The target is a ferritin-like domain-containing protein from Bacillales.

Target sequence: MALVGELTAIRFYRRLMDMAPNAEHREQIEHAYKDEHKHYRMFAHLYFRLTGRRPDVQPMTVTFATYEEGLKKAFYDEVEAAELYRDTQLLTRSQTIRDIFYEAMTDEMEHAARFSFIYHQL

Starting antibody Fv, numbered sequentially along each chain: VH: QVQLQQSGAELAKPGASVNLSCKASGYTFTEYNIHWVKQRPGQGLEWIGYIYPADGSTSYNQQFKDKATLTADKSSSTAYMQLSRLTYEDSSVYYCARRDGNSIDYDFYFDVWGTGTTVTVSS VL: DVLMTQIPLSLPVSLGDQASISCRSSQNLTKNSVLNEFEWYLQKPGQSPKLLIYKISDRFSGVPDRFSGSGSGTDFTLKISRVEAEDLGVYYCFQSLHRPRTFGSGTKLEIK

A model of the two together, with the target as the first chain:
Amino acid sequence: MALVGELTAIRFYRRLMDMAPNAEHREQIEHAYKDEHKHYRMFAHLYFRLTGRRPDVQPMTVTFATYEEGLKKAFYDEVEAAELYRDTQLLTRSQTIRDIFYEAMTDEMEHAARFSFIYHQL
Amino acid sequence: QVQLQQSGAELAKPGASVNLSCKASGYTFTEYNIHWVKQRPGQGLEWIGYIYPADGSTSYNQQFKDKATLTADKSSSTAYMQLSRLTYEDSSVYYCARRDGNSIDYDFYFDVWGTGTTVTVSS
Amino acid sequence: DVLMTQIPLSLPVSLGDQASISCRSSQNLTKNSVLNEFEWYLQKPGQSPKLLIYKISDRFSGVPDRFSGSGSGTDFTLKISRVEAEDLGVYYCFQSLHRPRTFGSGTKLEIK
């Protein structure tokens, strides 16, 4: 689920950056986009360590009609992802896995703040 | 094989409209942006805009905002560009192209181009 | 709009020569973004454009290694180490960072 979510976010945020009305909005979204690449790499590496196989996942399609609608969806997706990663962190005793999900959780919280900030500028 | 098949040449009068088609095959039509590019005879390339067929969202070069209208029909895997209020300056070859990328991100390059549709505007 | 100026406009060469094509953008393409949204295309006579290089320096699948791209900021270069007859045509740079997306003015590679 996390791998699908991260890959979906990468494609979603790439589209959202293209629709941004100004450089500030684009830069905030690009920061989140780069972090989603980082998360995908972290989770893909963890997946390989746990299973011995490389992930074979496909992103889900995200649809939205306007930039404002897309940005609002991105905000909610980040809040939900942060909750998921916190819950996952709390279910494991592995320090390595806890560190990975803590980093991802706090990044998603940061992204929600960035998206909320630029949303209110609309 | 991934292909973009463009409609045939169009001859139109000033003030008319034309509808250009770009039929996709060999891939999932809704997953990739389709861009449109203008090339006047003997001149360079101009980016017009794109459509994302999954939801019909578009982005336009401001110069073409009142000239071009992009649509897509998911059931026929076909993208369309309507050019309105034609002038002789609209006489050009128009290409459609798929925007693609690597397995993670799909917006790095135009990997497949249509063969182009020539529009000639004359009285 | 970001203006993409290519130099030279025409580049006559002999087969086997090294060729170098310059593209200069009116705005910085790498300062505030690490995506390297810059590409090179070749349009052979009578054909649609074809991708050569993306992300400034990455060769597209099937493109010979005699093609190389480089650059940063506002200055970008495409090099062909040994020109072959199939390399003839018009080369375009393209930026997709700034809106609208823009192509370069074009450089015609032709045999003497």

All structures here are modeled, and every effect on binding is a prediction rather than a measurement.

## Variant 1: heavy 57 and 105

The first variant is heavy S57D + D105F. Heavy Ser57, in CDR-H2, hydrogen-bonds to target Arg15, while heavy Asp105, in CDR-H3, only grazes target His37. Once these substitutions are in place, the binder is predicted to hold the target far more loosely, and the starting design remains the current lead.

No reliable pose emerges. Aspartate might seem a natural partner for arginine, but it adds a charge close to heavy Asp55, and phenylalanine needs more room than the residue it replaces. Either could be responsible.

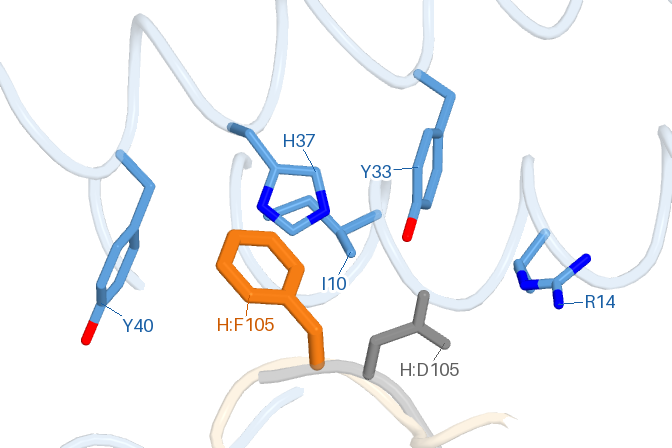
Heavy D105F overlaid on the starting pose near target Tyr33, His37 and Tyr40, with the old side chain gray, the new one orange and target residues blue. Each close-up shows one of several predicted models, with close polar atoms joined by dashes; only those that persist from model to model count as bonds in the text.

## Variant 2: heavy 55, 105 and 106

In heavy D55E + D105E + Y106M, the best-connected residue replaced is heavy Asp55, which forms a salt bridge with target Arg15, packs against target Thr63 and hydrogen-bonds to the backbone of target Phe64. Heavy Asp105 brushes target His37, and heavy Tyr106 has no stable contact. Computationally, this variant compares very unfavorably with the current lead and is dropped.

Its placement is uncertain. Glutamate keeps aspartate's charge but reaches farther, which may spoil the geometry at heavy 55, although the other substitutions could also contribute.

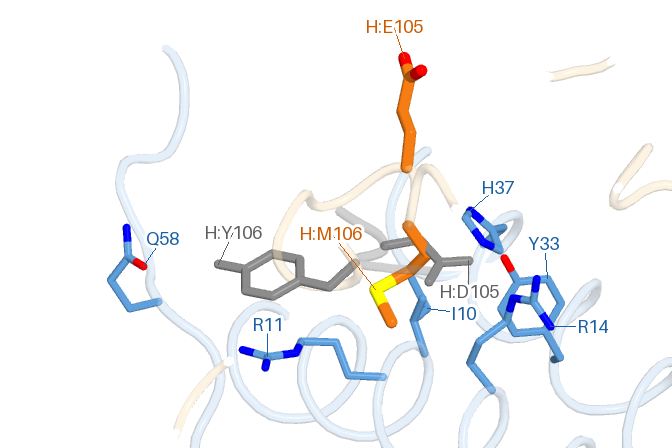
Heavy D105E + Y106M overlaid on the starting pose near target Arg14, Tyr33 and His37.

## Variant 3: heavy 31 and light 35

Heavy E31A + light L35F replaces a CDR-H1 glutamate that skims target Arg11 and a CDR-L1 leucine that rests against target Glu30 and Tyr33. The predicted effect on binding is unfavorable, so the lead stands.

The complex cannot be modeled with confidence. Alanine removes a charge complementary to the arginine, and a rigid ring may fit poorly in the leucine's place against the target helix.

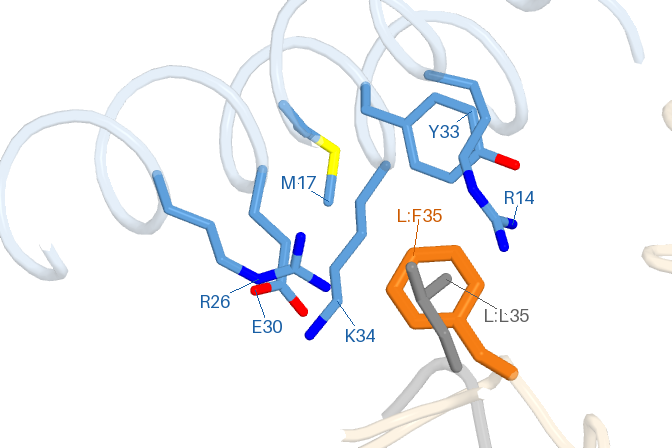
Light L35F among target Arg14, Met17, Glu30 and Tyr33.

## Variant 4: heavy 52

Heavy Y52E alters a CDR-H2 tyrosine that lies against target Arg15. Carrying it, the binder is predicted to be severely impaired relative to the current lead, and the substitution is discarded.

No dependable pose is found, but here a single substitution is responsible. An aromatic face can support an arginine through stacking and cation–π attraction. Opposite charge apparently cannot replace that support, especially as heavy Asp55 already pairs with this arginine.

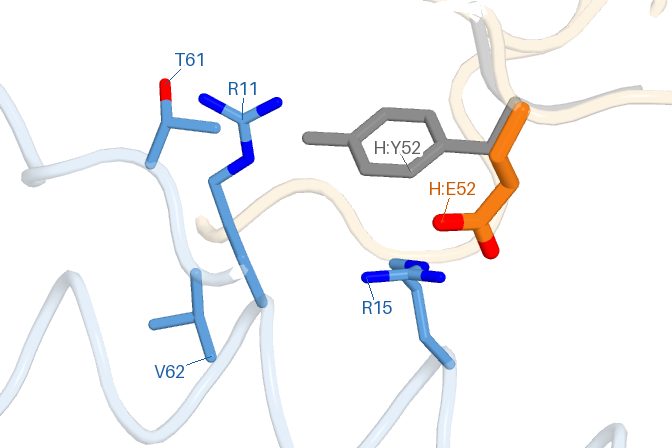
Heavy Y52E overlaid on the starting pose near target Arg11, Arg15 and Thr61.

## Variant 5: heavy 106 and light 35

Heavy Y106F + light L35F removes the hydroxyl from a tyrosine with no persistent target contact and again replaces the leucine beside target Glu30 and Tyr33. Were the binder to take on this pair, the expected result would be a large loss of binding. Neither is kept.

The pose is again unresolved. Light L35F is common to two setbacks, but the known contacts do not explain why this one is deeper.

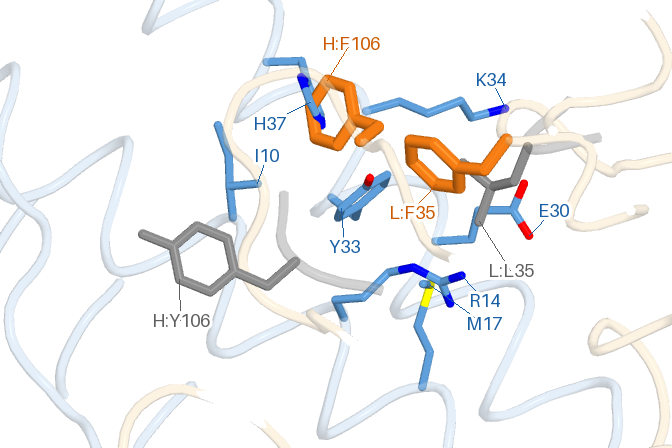
Heavy Y106F + light L35F overlaid on the starting pose near target Glu30, Tyr33 and His37.

## Variant 6: heavy 104 and light 35

Heavy I104V + light L35F shortens an isoleucine that nestles against target Leu7, Ile10 and Tyr40, and enlarges the leucine touching target Glu30 and Tyr33. With both installed, the modeled binder holds the target more loosely, leaving the lead in place.

There is no trustworthy pose to inspect. Valine may underfill the hydrophobic patch. Light L35F has now accompanied three different partners without benefit, which makes it suspect, though it has not been tested alone.

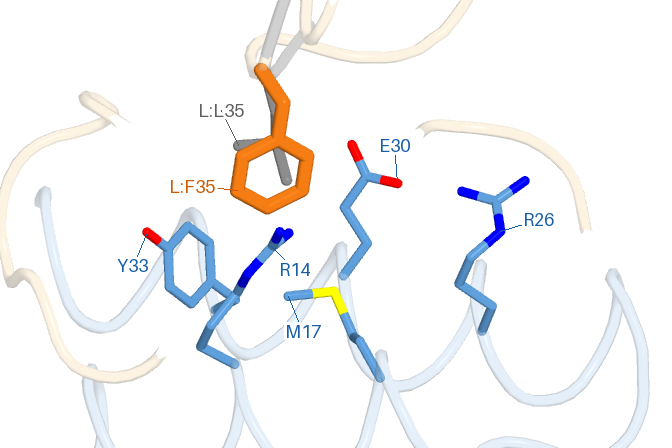
Light L35F beside target Met17, Arg26, Glu30 and Tyr33.

## Variant 7: light 32, 99 and 101

Light N32Y + R99L + R101D changes two loops. Light Asn32 makes glancing contact with target Glu27 and Glu30. In CDR-L3, light Arg99 and Arg101 both form salt bridges with target Asp18, though light Arg99 also sits near the like-charged target Arg26. In the computation, this variant binds far less favorably than the current lead and is set aside.

It has no well-defined pose. Removing both positive partners of target Asp18 and introducing a negative one plausibly turns attraction into repulsion, with the new tyrosine's role unknown.

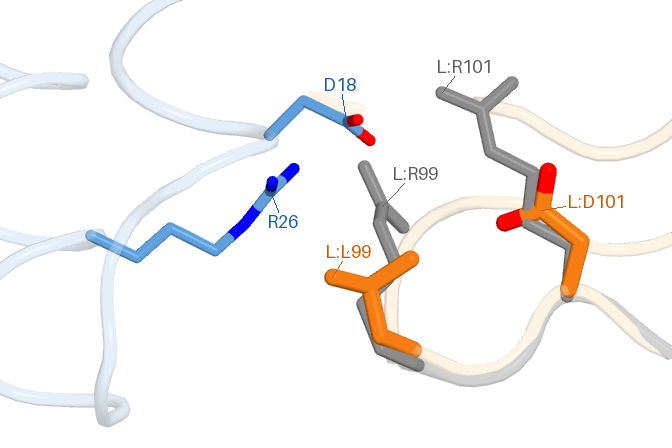
Light R99L + R101D overlaid on the starting pose near target Asp18 and Arg26.

## Variant 8: heavy 52

Heavy Y52F takes the hydroxyl off the tyrosine that packs against target Arg15. The predicted effect is favorable for binding, and this variant becomes the current lead.

Heavy Phe52 keeps the arginine contact and also meets target Thr61. Nearby, heavy Asp55 and Ser57 gain packing against target Phe64 and Ala65, respectively, while heavy Ser103 gains a backbone hydrogen bond to target His37. Taken with Y52E, this suggests that the ring is what matters, and that losing the hydroxyl lets CDR-H2 settle against the target loop.

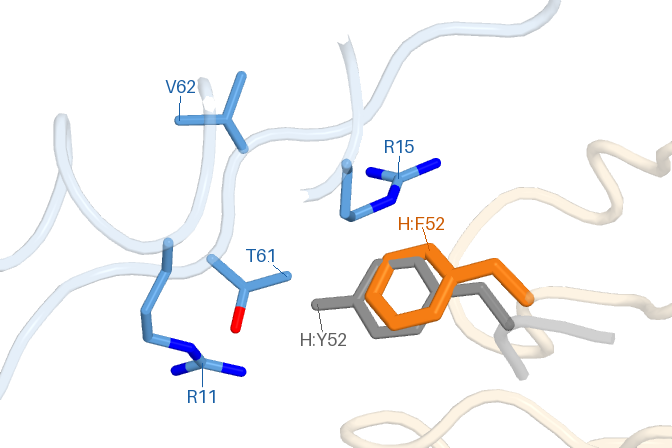
Heavy Y52F beside target Arg15, Thr61 and Val62.

## Variant 9: light 33

Light S33T adds a methyl group to a serine that hydrogen-bonds to target Glu30. Carrying it, the binder is essentially unchanged in predicted binding, so the lead keeps its serine.

Threonine preserves the hydrogen bond, and light Leu35 picks up contact with target Arg14. The hydroxyl seems to be the useful feature, with the methyl merely tolerated.

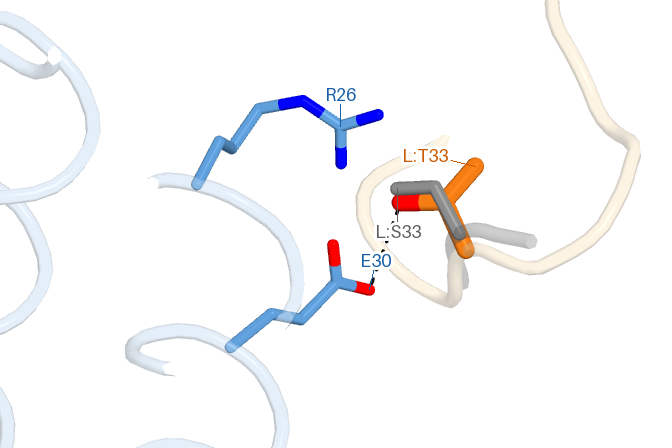
Light S33T near target Arg26 and Glu30.

## Variant 10: light 32 and 101

Light N32L + R101A replaces an asparagine lying loosely beside target Arg26, Glu27 and Glu30, and the arginine paired with target Asp18. Should the binder take on both, a large loss of binding is predicted, and the lead is retained.

No convincing pose results. Alanine cannot form the salt bridge, and leucine brings a nonpolar group to a charged surface. The two costs cannot be separated.

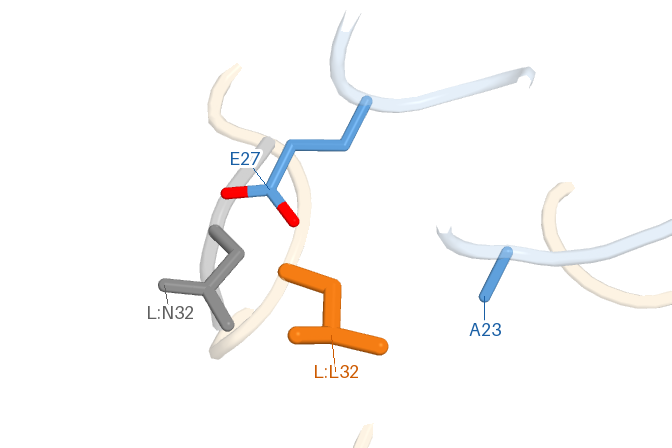
Light N32L near target Ala23 and Glu27.

## Variant 11: light 32 and 99

Light N32S + R99K shrinks the asparagine bordering target Arg26, Glu27 and Glu30, and replaces an arginine that, in the current lead, hydrogen-bonds to the backbone of target Ala20. Once the pair is introduced, the binder is expected to bind more loosely, so it is not carried forward.

Light Ser32 hydrogen-bonds to target Glu30, but light Ser33 and Val34 lose their bonds to that residue. Light Lys99 only brushes target Asp18. Light Leu97 gains a backbone hydrogen bond to target Arg26, while heavy Ser103 loses its own to target His37. A new hydrogen bond may be a poor bargain when established ones disappear, although neither substitution is isolated.

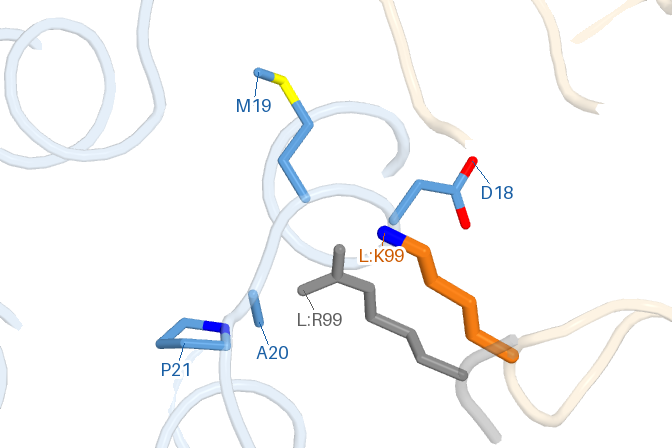
Light R99K near target Asp18, Met19, Ala20 and Pro21.

## Variant 12: heavy 55 and 108, light 101

Heavy D55S + F108N + light R101P replaces the aspartate that engages target Arg15, Thr63 and Phe64, a phenylalanine resting on target Arg14, and the arginine paired with target Asp18. Computationally, the variant binds less favorably than the current lead and is passed over.

Heavy Ser55 still touches target Thr63 and bonds to the target Phe64 backbone, but the salt bridge is gone. Heavy Asn108 only grazes target Arg14 and Asp18, and light Pro101 has no lasting contact. Heavy Ser57, heavy Ser103 and light Arg99 also lose hydrogen bonds. Heavy Asn102 newly reaches target Arg11 and Thr61, apparently too little to offset the lost charge pairing and packing.

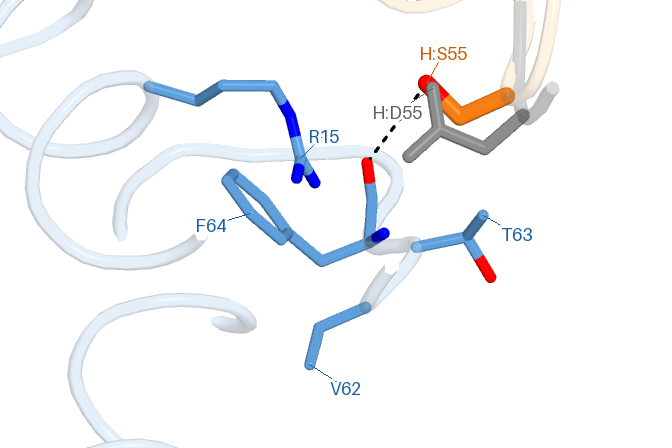
Heavy D55S near target Arg15, Thr63 and Phe64.

## Variant 13: light 99 and 101

Light R99Y + R101H exchanges the arginine bonded to the target Ala20 backbone and the one paired with target Asp18. The predicted effect is strongly unfavorable, and the lead does not change.

The model settles on no clear pose. Histidine is shorter than arginine and mostly uncharged at neutral pH, so it is probably a weak partner for aspartate. Every variant lacking light Arg101 has fared worse, though always with other substitutions present.

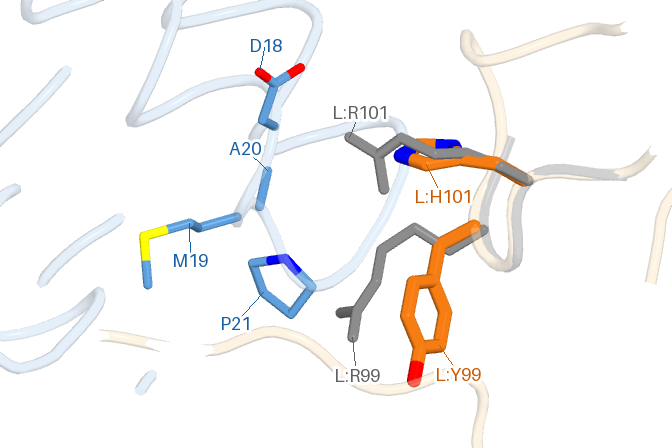
Light R99Y + R101H overlaid on the lead's pose near target Asp18, Ala20 and Pro21.

## Variant 14: heavy 101 and 102

Heavy G101A + N102E changes adjacent CDR-H3 residues, neither in steady contact with the target in the current lead. Carrying them, the binder is improved in predicted binding and becomes the new lead.

Heavy Ala101 packs against target Arg15. Heavy Glu102 lies against target Arg11 and Arg15, forms a salt bridge with the former and hydrogen-bonds to target Thr61. Elsewhere, heavy Ser57 reaches target Met19, light Arg99 shifts its hydrogen bonding from the target Ala20 backbone to that of Met17 and Asp18, and heavy Ser103 loses its bond to target His37. The pair probably succeeds by adding packing and complementary charge at an arginine-rich patch, and the credit belongs to both together.

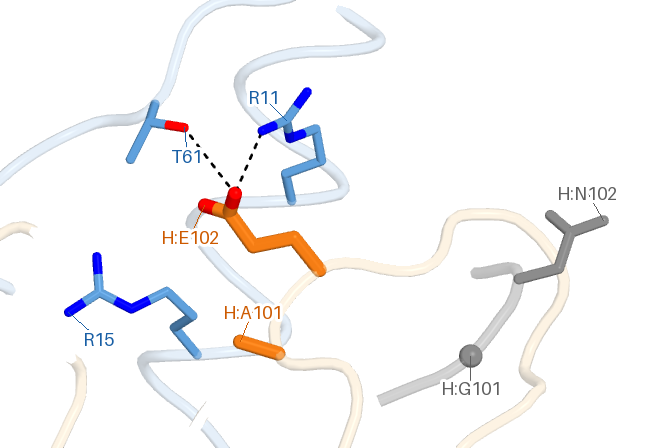
Heavy G101A + N102E near target Arg11, Arg15 and Thr61, with the previous binder overlaid on the variant's pose.

## Variant 15: heavy 52

Heavy F52L replaces the ring that packs against target Arg15 and Thr61. Were the binder to accept it, the modeled result would be a large loss of binding, so phenylalanine stays.

No reliable pose is obtained. Leucine is hydrophobic but has no flat aromatic face. With tyrosine workable, phenylalanine better, and glutamate and leucine both very poor in the predictions, this position appears to need a ring.

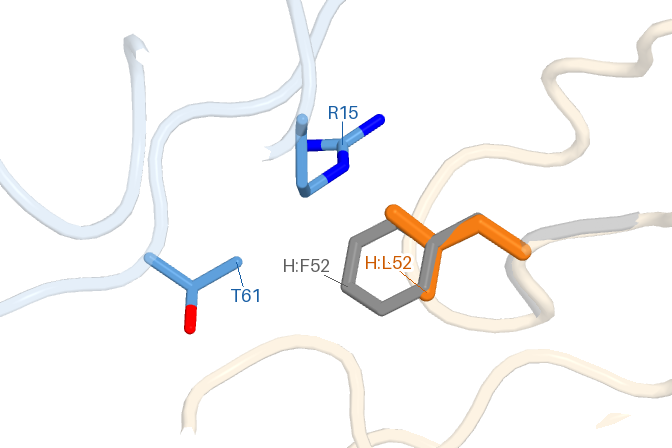
Heavy F52L overlaid on the lead's pose near target Arg15 and Thr61.

## Variant 16: heavy 106 and 107, light 99

The next variant is heavy Y106N + D107Y + light R99K. In the current lead, heavy Tyr106 packs against target Tyr33 and His37, and heavy Asp107 has no stable contact. Light Arg99 forms a salt bridge with target Asp18 and bonds to the target backbone at Met17 and Asp18, but lies near the like-charged target Arg14. Once these substitutions are made, the binder is predicted to hold the target far more tightly, and it takes over as the lead.

Neither new heavy residue touches the target steadily, and light Lys99 only skims target Met19, Ala20 and Pro21. Heavy Ile104 gains packing on target Arg11, light Leu35 gains it on target Arg14, and light Arg101 adds a hydrogen bond to the target Asp18 backbone, while heavy Ser57 leaves target Met19. These contacts do not readily explain so large a gain. A reshaped CDR-H3 or relieved repulsion may contribute, but light R99K also appeared in the unfavorable variant 11 and cannot be credited alone.

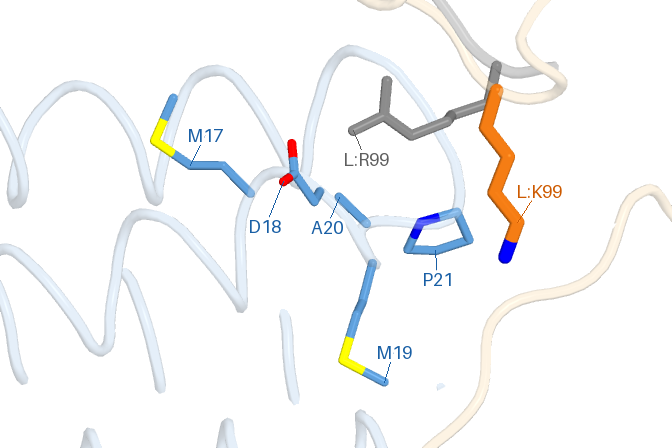
Light R99K near target Asp18, Met19, Ala20 and Pro21.

## The resulting design

The best design overall carries heavy Y52F + G101A + N102E + Y106N + D107Y and light R99K. It is predicted to bind far better than the starting design, with a confidently modeled interface.

Final sequence: VH: QVQLQQSGAELAKPGASVNLSCKASGYTFTEYNIHWVKQRPGQGLEWIGYIFPADGSTSYNQQFKDKATLTADKSSSTAYMQLSRLTYEDSSVYYCARRDAESIDNYFYFDVWGTGTTVTVSS VL: DVLMTQIPLSLPVSLGDQASISCRSSQNLTKNSVLNEFEWYLQKPGQSPKLLIYKISDRFSGVPDRFSGSGSGTDFTLKISRVEAEDLGVYYCFQSLHKPRTFGSGTKLEIK

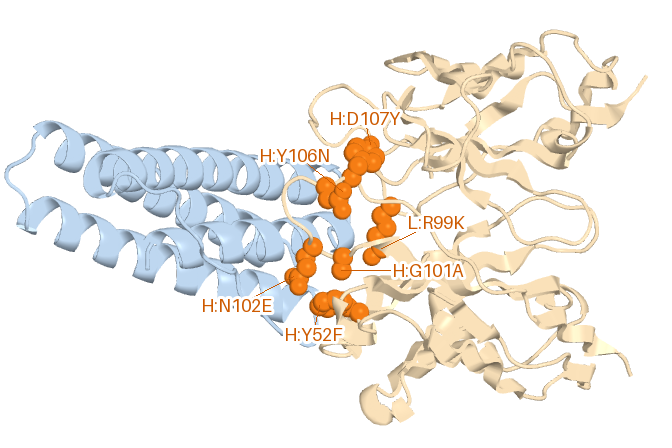
The whole final complex, with the target pale blue, the binder pale orange and side chains that differ from the start as orange spheres.

## What the target asks of a binder

The predictions favor surrounding the target's helical arginines with both packing and opposite charge. Target Arg15 takes an aromatic ring at heavy 52, preferably phenylalanine, an aspartate at heavy 55 that also bonds to the target Phe64 backbone, and a serine hydroxyl at heavy 57. Glutamate at heavy 102, introduced with alanine at heavy 101, serves target Arg11 and Thr61. Target Arg14 is met by heavy Phe108, light Leu35 and light Glu37, while heavy Ile104 covers the hydrophobic patch at target Leu7, Ile10 and Pro59.

For the target's acidic residues, the models favor arginine at light 101 opposite Asp18, and a small hydroxyl side chain at light 33, aided by the light Val34 backbone, opposite Glu30.

The clearest thing to avoid is losing the ring at heavy 52. Replacing heavy Asp55 or light Arg101, or placing phenylalanine at light 35, is also disfavored, although that evidence comes only from combined substitutions.